The surface covered by this nanobody lay toward the C-terminal end of its target, a Pseudomonas antitoxin with an Xre/MbcA/ParS toxin-binding domain. It combined hydrophobic helical residues with acidic side chains and exposed loop backbone. No experiments were involved: all structures and binding outcomes were computed.

Target: MKKQDIRNTIDRQPSKVFFDALAVWPDSVAATDLINRRLEVSFYHDLALLFGLTSKSLFALLGIPASAQRRWAKSGQLTVGESDYAYRQALAMRDALALFEGDKEGTITWLNQPNRALDQVPPVSLLSTFAGMGILEALIWKIENGVNL

Starting nanobody (VHH): QVQLVESGGGSVQAGGSLRLSCAASGSTSSIKLMGWFRQAPGKEREGVAALVIKAYLTYYANSVKGRFTVSLDNAKNTVYLQMNSLKPEDTALYYCAASERRKVSRIPPELFAYWGQGTQVTVSA

Backbone model:
Amino acid sequence: MKKQDIRNTIDRQPSKVFFDALAVWPDSVAATDLINRRLEVSFYHDLALLFGLTSKSLFALLGIPASAQRRWAKSGQLTVGESDYAYRQALAMRDALALFEGDKEGTITWLNQPNRALDQVPPVSLLSTFAGMGILEALIWKIENGVNL
Amino acid sequence: QVQLVESGGGSVQAGGSLRLSCAASGSTSSIKLMGWFRQAPGKEREGVAALVIKAYLTYYANSVKGRFTVSLDNAKNTVYLQMNSLKPEDTALYYCAASERRKVSRIPPELFAYWGQGTQVTVSA
Repeated sequence: MKKQDIRNTIDRQPSKVFFDALAVWPDSVAATDLINRRLEVSFYHDLALLFGLTSKSLFALLGIPASAQRRWAKSGQLTVGESDYAYRQALAMRDALALFEGDKEGTITWLNQPNRALDQVPPVSLLSTFAGMGILEALIWKIENGVNL
Repeated sequence: QVQLVESGGGSVQAGGSLRLSCAASGSTSSIKLMGWFRQAPGKEREGVAALVIKAYLTYYANSVKGRFTVSLDNAKNTVYLQMNSLKPEDTALYYCAASERRKVSRIPPELFAYWGQGTQVTVSA
């Protein structure tokens, strides 16, 4: 076994491809093209790495069905609809991580705590639908840019 | 500049409760995190509890989880620490602190720019 192979399995970070995908402007044609080409399952693995989670823990956090996980393990690829969903989840989670200045543990804690601004709904439950993700994105924006104390 | 004034310290017997208050004044608009620290004689200052303002993220040291609750009264610019089921080991000088950062994990004291004078809590066996 070569040293390079051992090194690559020990200190993994999210891929450049993952960060390049997140850097695409979300309201652009380029974002639509990215989604239509379908994301690889490694996109979710990279999202887990961003939060210091195993992929299993991330899938549990997001409520991803075991059947989808099995299908992705065989195919390596999400559908277009799944890619659209995964991309938006990753943007909302990145924005939450940035809100807490890269504090992974704090961000995960926040996502799981019932929240007064959401009538005691935990933020993570909003990641399960596009409507919920919109609410969460707006909340993050208000916290970052709000005019109230 | 931000000023922090603690109150509510005192002496109680083990199993008792106290509520600490921290009133913030001055240019508080930049404050994003309020925290409580404590220092017992001969020990280092340790983070007890913290609250990220507006996000309502609360974070607690393991030694106080389930017993202490941090909360905020926006109308009074006041943060509270409700301390229940107090133990002799909770005896310490308690400090309120404030930060312009939103990092909360492990409640690192180096992130806090503003500090109160401290209020003594003494818990008798």

Numbering runs sequentially along each chain, not by an antibody scheme. Initially, CDR2 lay over target F100, W110 and I143, while CDR3 followed target L99 to G106. Each mutant of the binder was compared with the baseline, the best design up to that point.

Y59H/K103W likely disfavored complex formation, by a large margin. In CDR2, H59 lost the tyrosine's hydrogen bond and packing with target E105. In CDR3, W103 added contact with target G102 but removed a positive charge beside target E101 and D103. Either could have been costly.

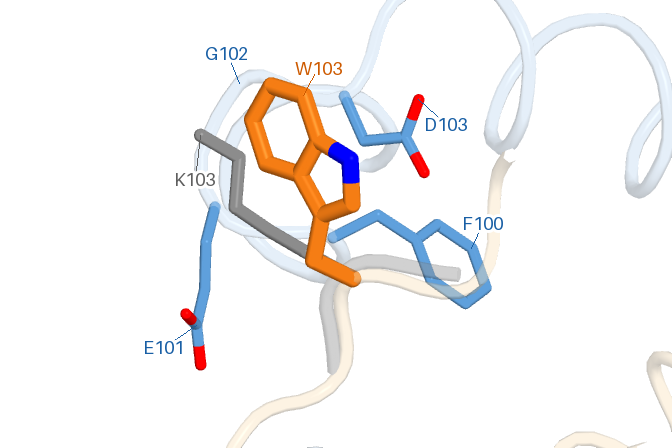
K103W near target E101, G102 and D103, with the old side chain gray, the new one orange and target residues blue. The close-ups each come from a single predicted structure, whose polar contacts are dashed; only those that persist from model to model count as bonds in the text.

The short version for L33A: likely better binding, and it became the baseline. Neither side chain at this CDR1 position touched the target steadily, so the effect was presumably indirect, perhaps giving neighboring loops room to settle. Binder Y59 moved from target E105 to G106 and T109.

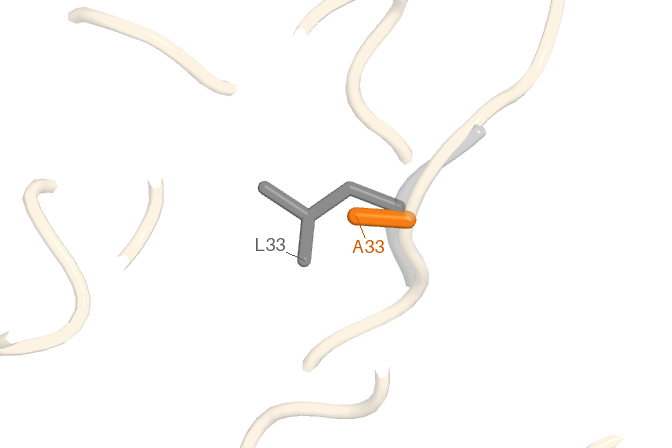
L33A, with no target residue close enough to draw.

The binder carrying K54R/Y56W/S105T was predicted to outperform the baseline, and replaced it. In CDR2, R54 kept the lysine's contact with target G146 and added packing and a backbone hydrogen bond at target I143, plausibly suiting arginine's long reach. W56 stayed against target R116. In CDR3, T105 still hydrogen-bonded to target D103 and now engaged target E105 and the G106 backbone. Individual contributions were not separable.

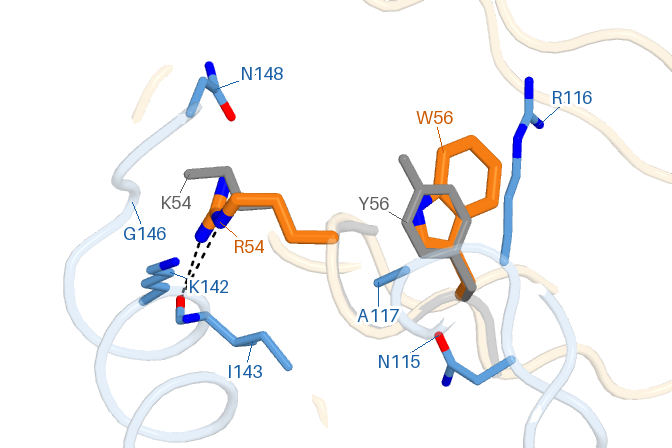
K54R and Y56W near target R116, I143 and G146.

Against the target, the R54S/R101L/R106K variant performed far worse than the baseline in prediction. The short S54 lost the hydrogen bond to target I143. In CDR3, L101 still packed against target E101 but could not form a salt bridge, and K106, though positive, lost the bridge to target E105. Together, these polar losses probably explained the drop.

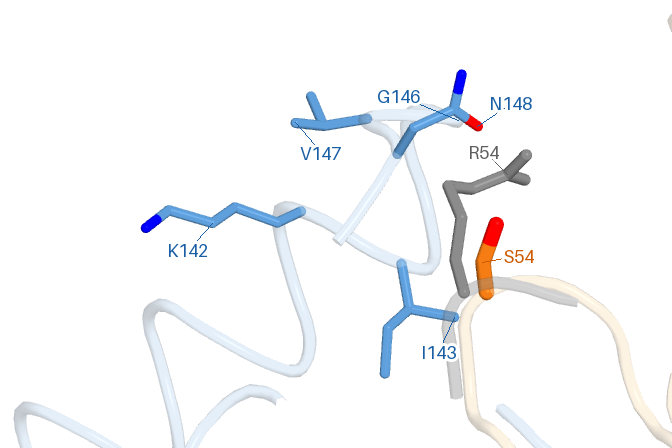
R54S near target I143, G146 and V147.

T58I/K103Y likely favored complex formation, and both substitutions were carried forward. I58 in CDR2 only grazed target Q113, where the threonine had by then no steady contact. Y103 lay against target G102 and D103 instead of E101 and D103, and binder V104 regained a backbone hydrogen bond to target D103. A ring may have suited the exposed glycine, although neither substitution was tested alone.

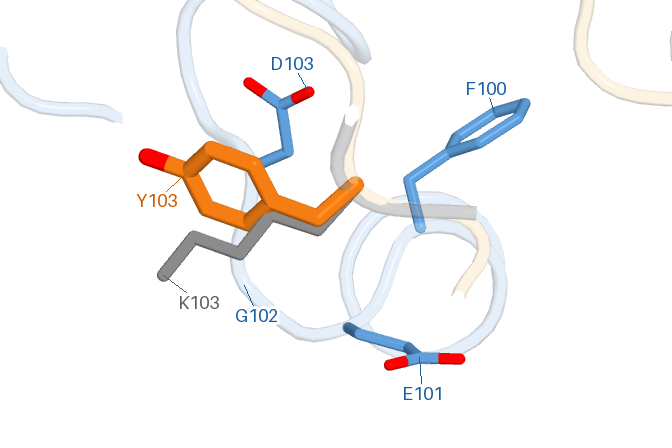
K103Y near target E101, G102 and D103.

For L57G, the short version was likely much worse binding. This CDR2 leucine had packed among target F100, G106, T109 and W110, and glycine kept none of those contacts. Removing the side chain presumably left a hydrophobic hollow unfilled and loosened the loop.

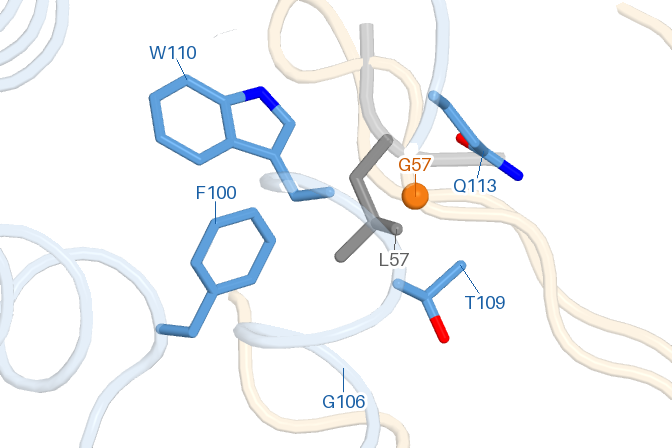
L57G near target F100, G106, T109 and W110.

With A33K/L57G/E110S, the binder was predicted to underperform the baseline severely. The leucine's packing vanished, the pose shifted, and binder R54 lost its hydrogen bond to target I143. Binder positions 33 and 110, the latter in CDR3, had no steady contact before or after, so L57G was the most evident cause.

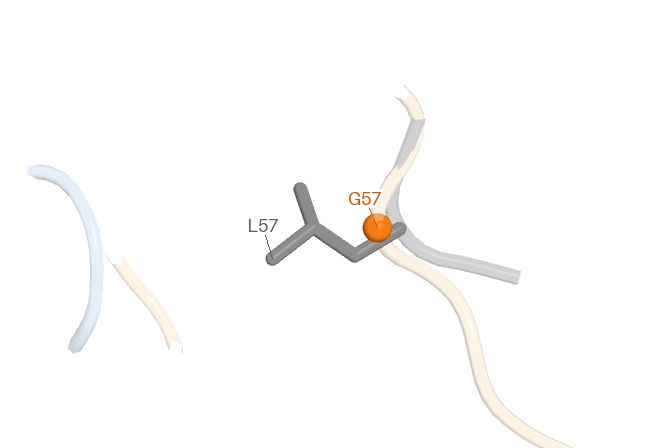
L57G with the baseline superimposed on the mutant's pose and no target residue close enough to draw.

The M34V/L57G/A113D variant performed far worse than the baseline in the models. G57 only brushed target W110 and Q113, while binder positions 34 (CDR1) and 113 (CDR3) remained out of contact. New packing of binder A55 on target W110 and binder Y59 on target T109 apparently could not replace the leucine.

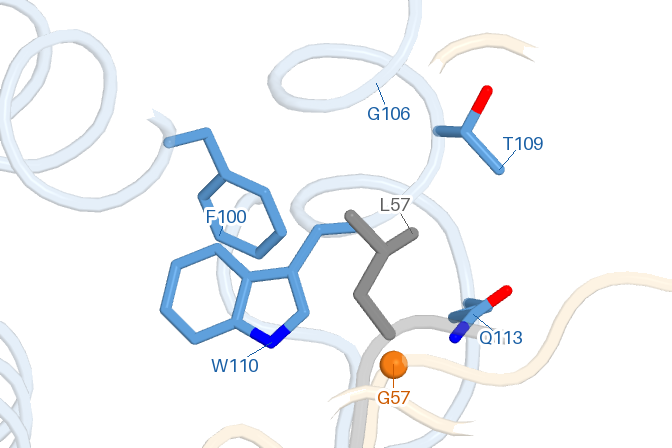
L57G beside target F100, W110 and Q113.

A33K/L57G likely disfavored complex formation. G57 again gave up the leucine's packing, and K33 made no steady contact. Binder Y59 gained contacts with target G106 and T109, which may have made the penalty milder than for L57G alone, although binder A55 lost contact with target F100.

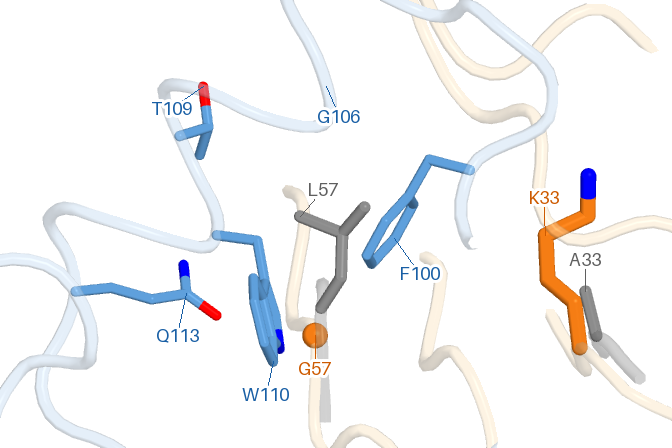
L57G and A33K, with target F100, G106, T109 and W110.

The forecast for L57G/E110S/A113D was much worse binding. No reliable pose emerged, so new contacts could not be read. Only the leucine had touched the target steadily, and the two CDR3 substitutions evidently did not rescue its loss.

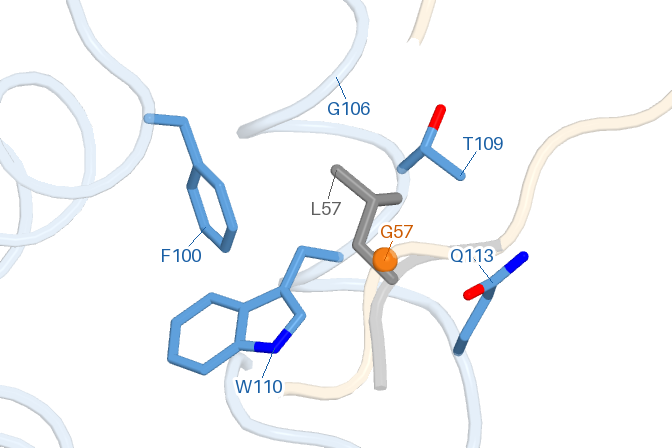
L57G laid onto the baseline's pose, near target F100, T109 and W110.

A binder carrying A55G/I58P fell far short of the baseline in predicted binding. Its pose was also uncertain. A55 had packed against target F100 and I143 while its backbone hydrogen-bonded to target W110 and N115; I58 had been peripheral. A flexible glycine and a restrictive proline could each have disturbed that CDR2 geometry.

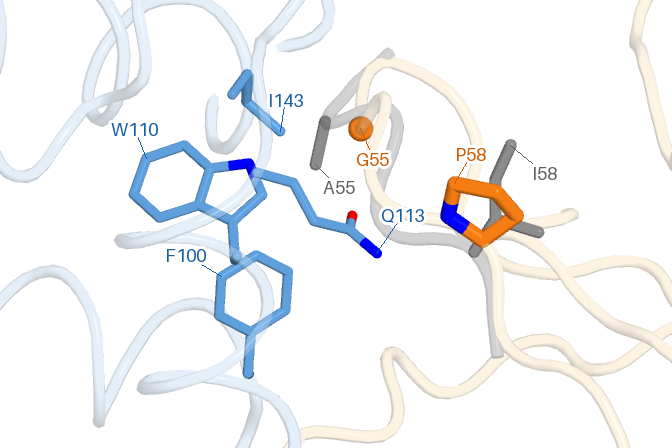
A55G and I58P laid onto the baseline's pose, near target F100, W110, Q113 and I143.

Against the target, Y103F/R106Y was computed to perform far worse than the baseline. The complex could not be modelled with confidence. F103 removed the hydroxyl from the ring that had covered target G102 and D103, while Y106 removed the charge paired with target E105. The latter seemed the larger chemical change, but blame could not be assigned.

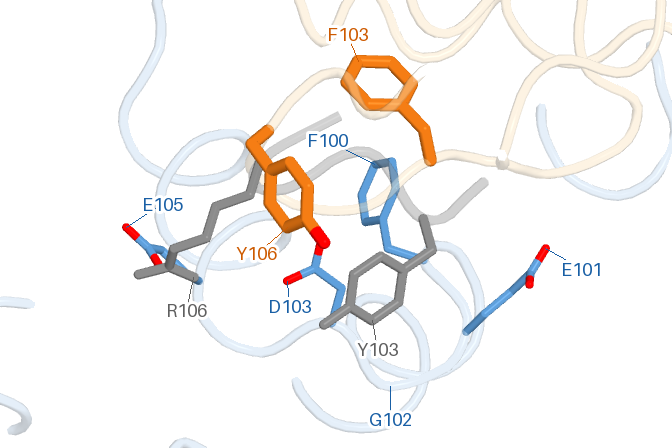
Y103F and R106Y near target G102, D103 and E105.

Y59R/R101K likely disfavored complex formation strongly. R59, like the tyrosine, only skimmed target E105. K101 still packed against target E101 without the salt bridge, and neighboring binder R102 lost its packing and backbone hydrogen bond there. Positive charge alone may have been insufficient without arginine's reach and geometry.

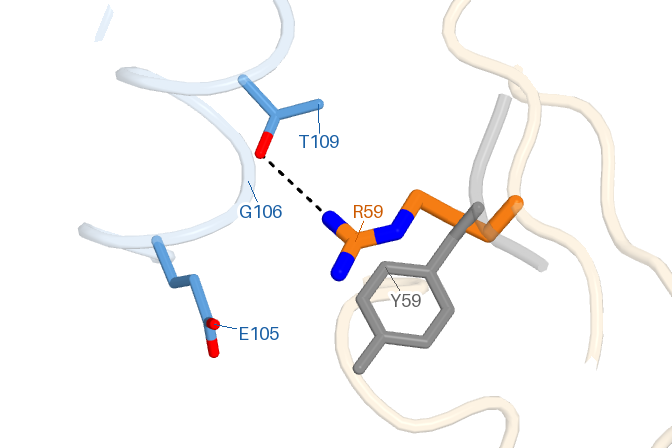
Y59R near target E105, G106 and T109.

The short version for M34V: likely no change, so the baseline stayed. Neither methionine nor valine contacted the target steadily, and this hydrophobic exchange appeared tolerated. It was therefore an unlikely cause of the drop with M34V/L57G/A113D.

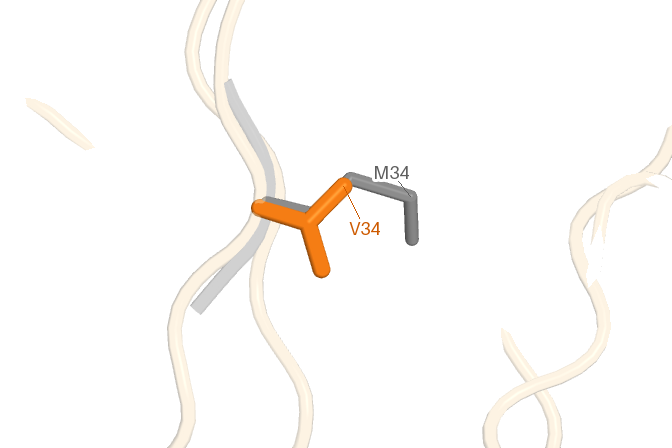
M34V, with no target residue close enough to draw.

The binder with A33K was predicted to underperform the baseline. K33 made no steady contact, yet CDR3 lost packing on target E101 and G102 and the salt bridge from binder R106 to target E105. With alanine favored over both leucine and lysine, bulk here probably disturbed CDR3 indirectly.

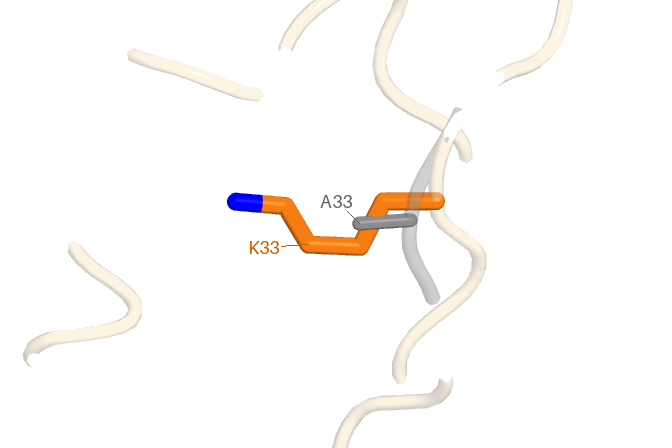
A33K, with no target residue close enough to draw.

The R102M/Y103G/T105R variant performed far worse than the baseline in modelled binding. M102 kept the packing on target L99, F100 and E101 but lost the hydrogen bonds to target E101 and I143. G103 gave up the ring's packing. R105 formed salt bridges with target D103 and E105, which apparently did not offset these losses and that of the threonine's hydrogen bonds.

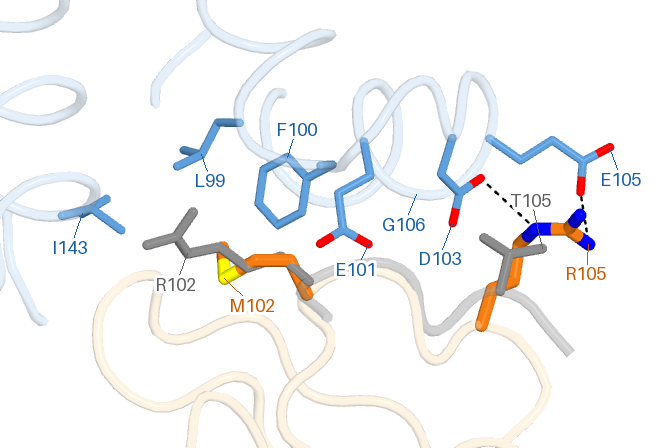
R102M and T105R near target L99, F100, D103, E105 and I143.

W56Q/Y59R/Y103H likely weakened complex formation greatly. Q56 stayed against target R116 and added hydrogen bonds to its backbone and to target N115. However, binder A55 lost its bond to target N115, and binder R102 its bond to target I143. R59 remained marginal, and H103 no longer covered target G102. The new hydrogen bonds may have come at the expense of established ones.

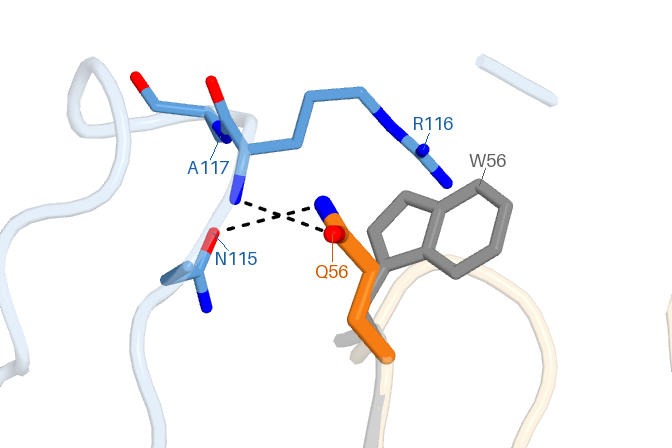
W56Q near target N115, R116 and A117.

The best design overall carried L33A/K54R/Y56W/T58I/K103Y/S105T. It was predicted to bind far better than the starting nanobody, with a confidently modelled interface.

Final nanobody: QVQLVESGGGSVQAGGSLRLSCAASGSTSSIKAMGWFRQAPGKEREGVAALVIRAWLIYYANSVKGRFTVSLDNAKNTVYLQMNSLKPEDTALYYCAASERRYVTRIPPELFAYWGQGTQVTVSA

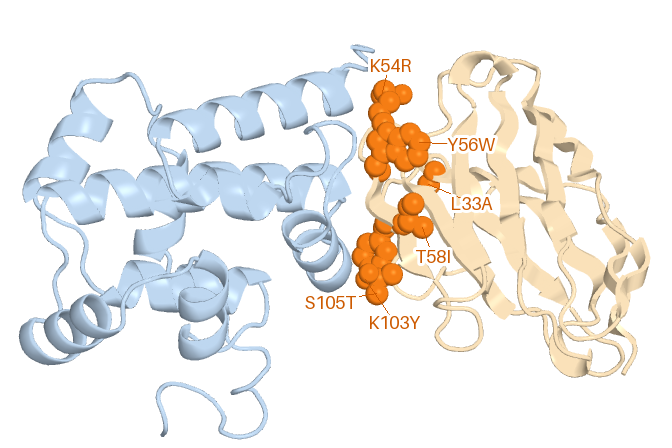
The final complex, with the target pale blue, the binder pale orange and side chains that differ from the start as orange spheres.

The predictions favored a binder that filled the target's hydrophobic patch with CDR2 and followed its acidic loop with CDR3. The clearest requirement was a hydrophobic side chain at binder position 57, here leucine, against target F100, G106, T109 and W110. Binder V52 and the small A55 also covered target F100, while R54 reached the backbone of target I143 and W56 lay against target R116.

In CDR3, the favored arrangement had arginines at 101 and 106 pairing with target E101 and E105, and another at 102 spanning target L99, F100 and I143. Tyrosine at 103 covered target G102, while the V104 backbone and the small, polar T105 hydrogen-bonded to target D103. These preferences, like those at binder positions 54 to 56, rested on combined substitutions and were less certain.

Behind the interface, the predictions favored a small residue at binder position 33 and tolerated methionine or valine at 34. They argued most directly against glycine at 57 and lysine at 33, and more tentatively against glycine or proline elsewhere in CDR2, replacing Y59, or exchanging the CDR3 arginines, even for lysine.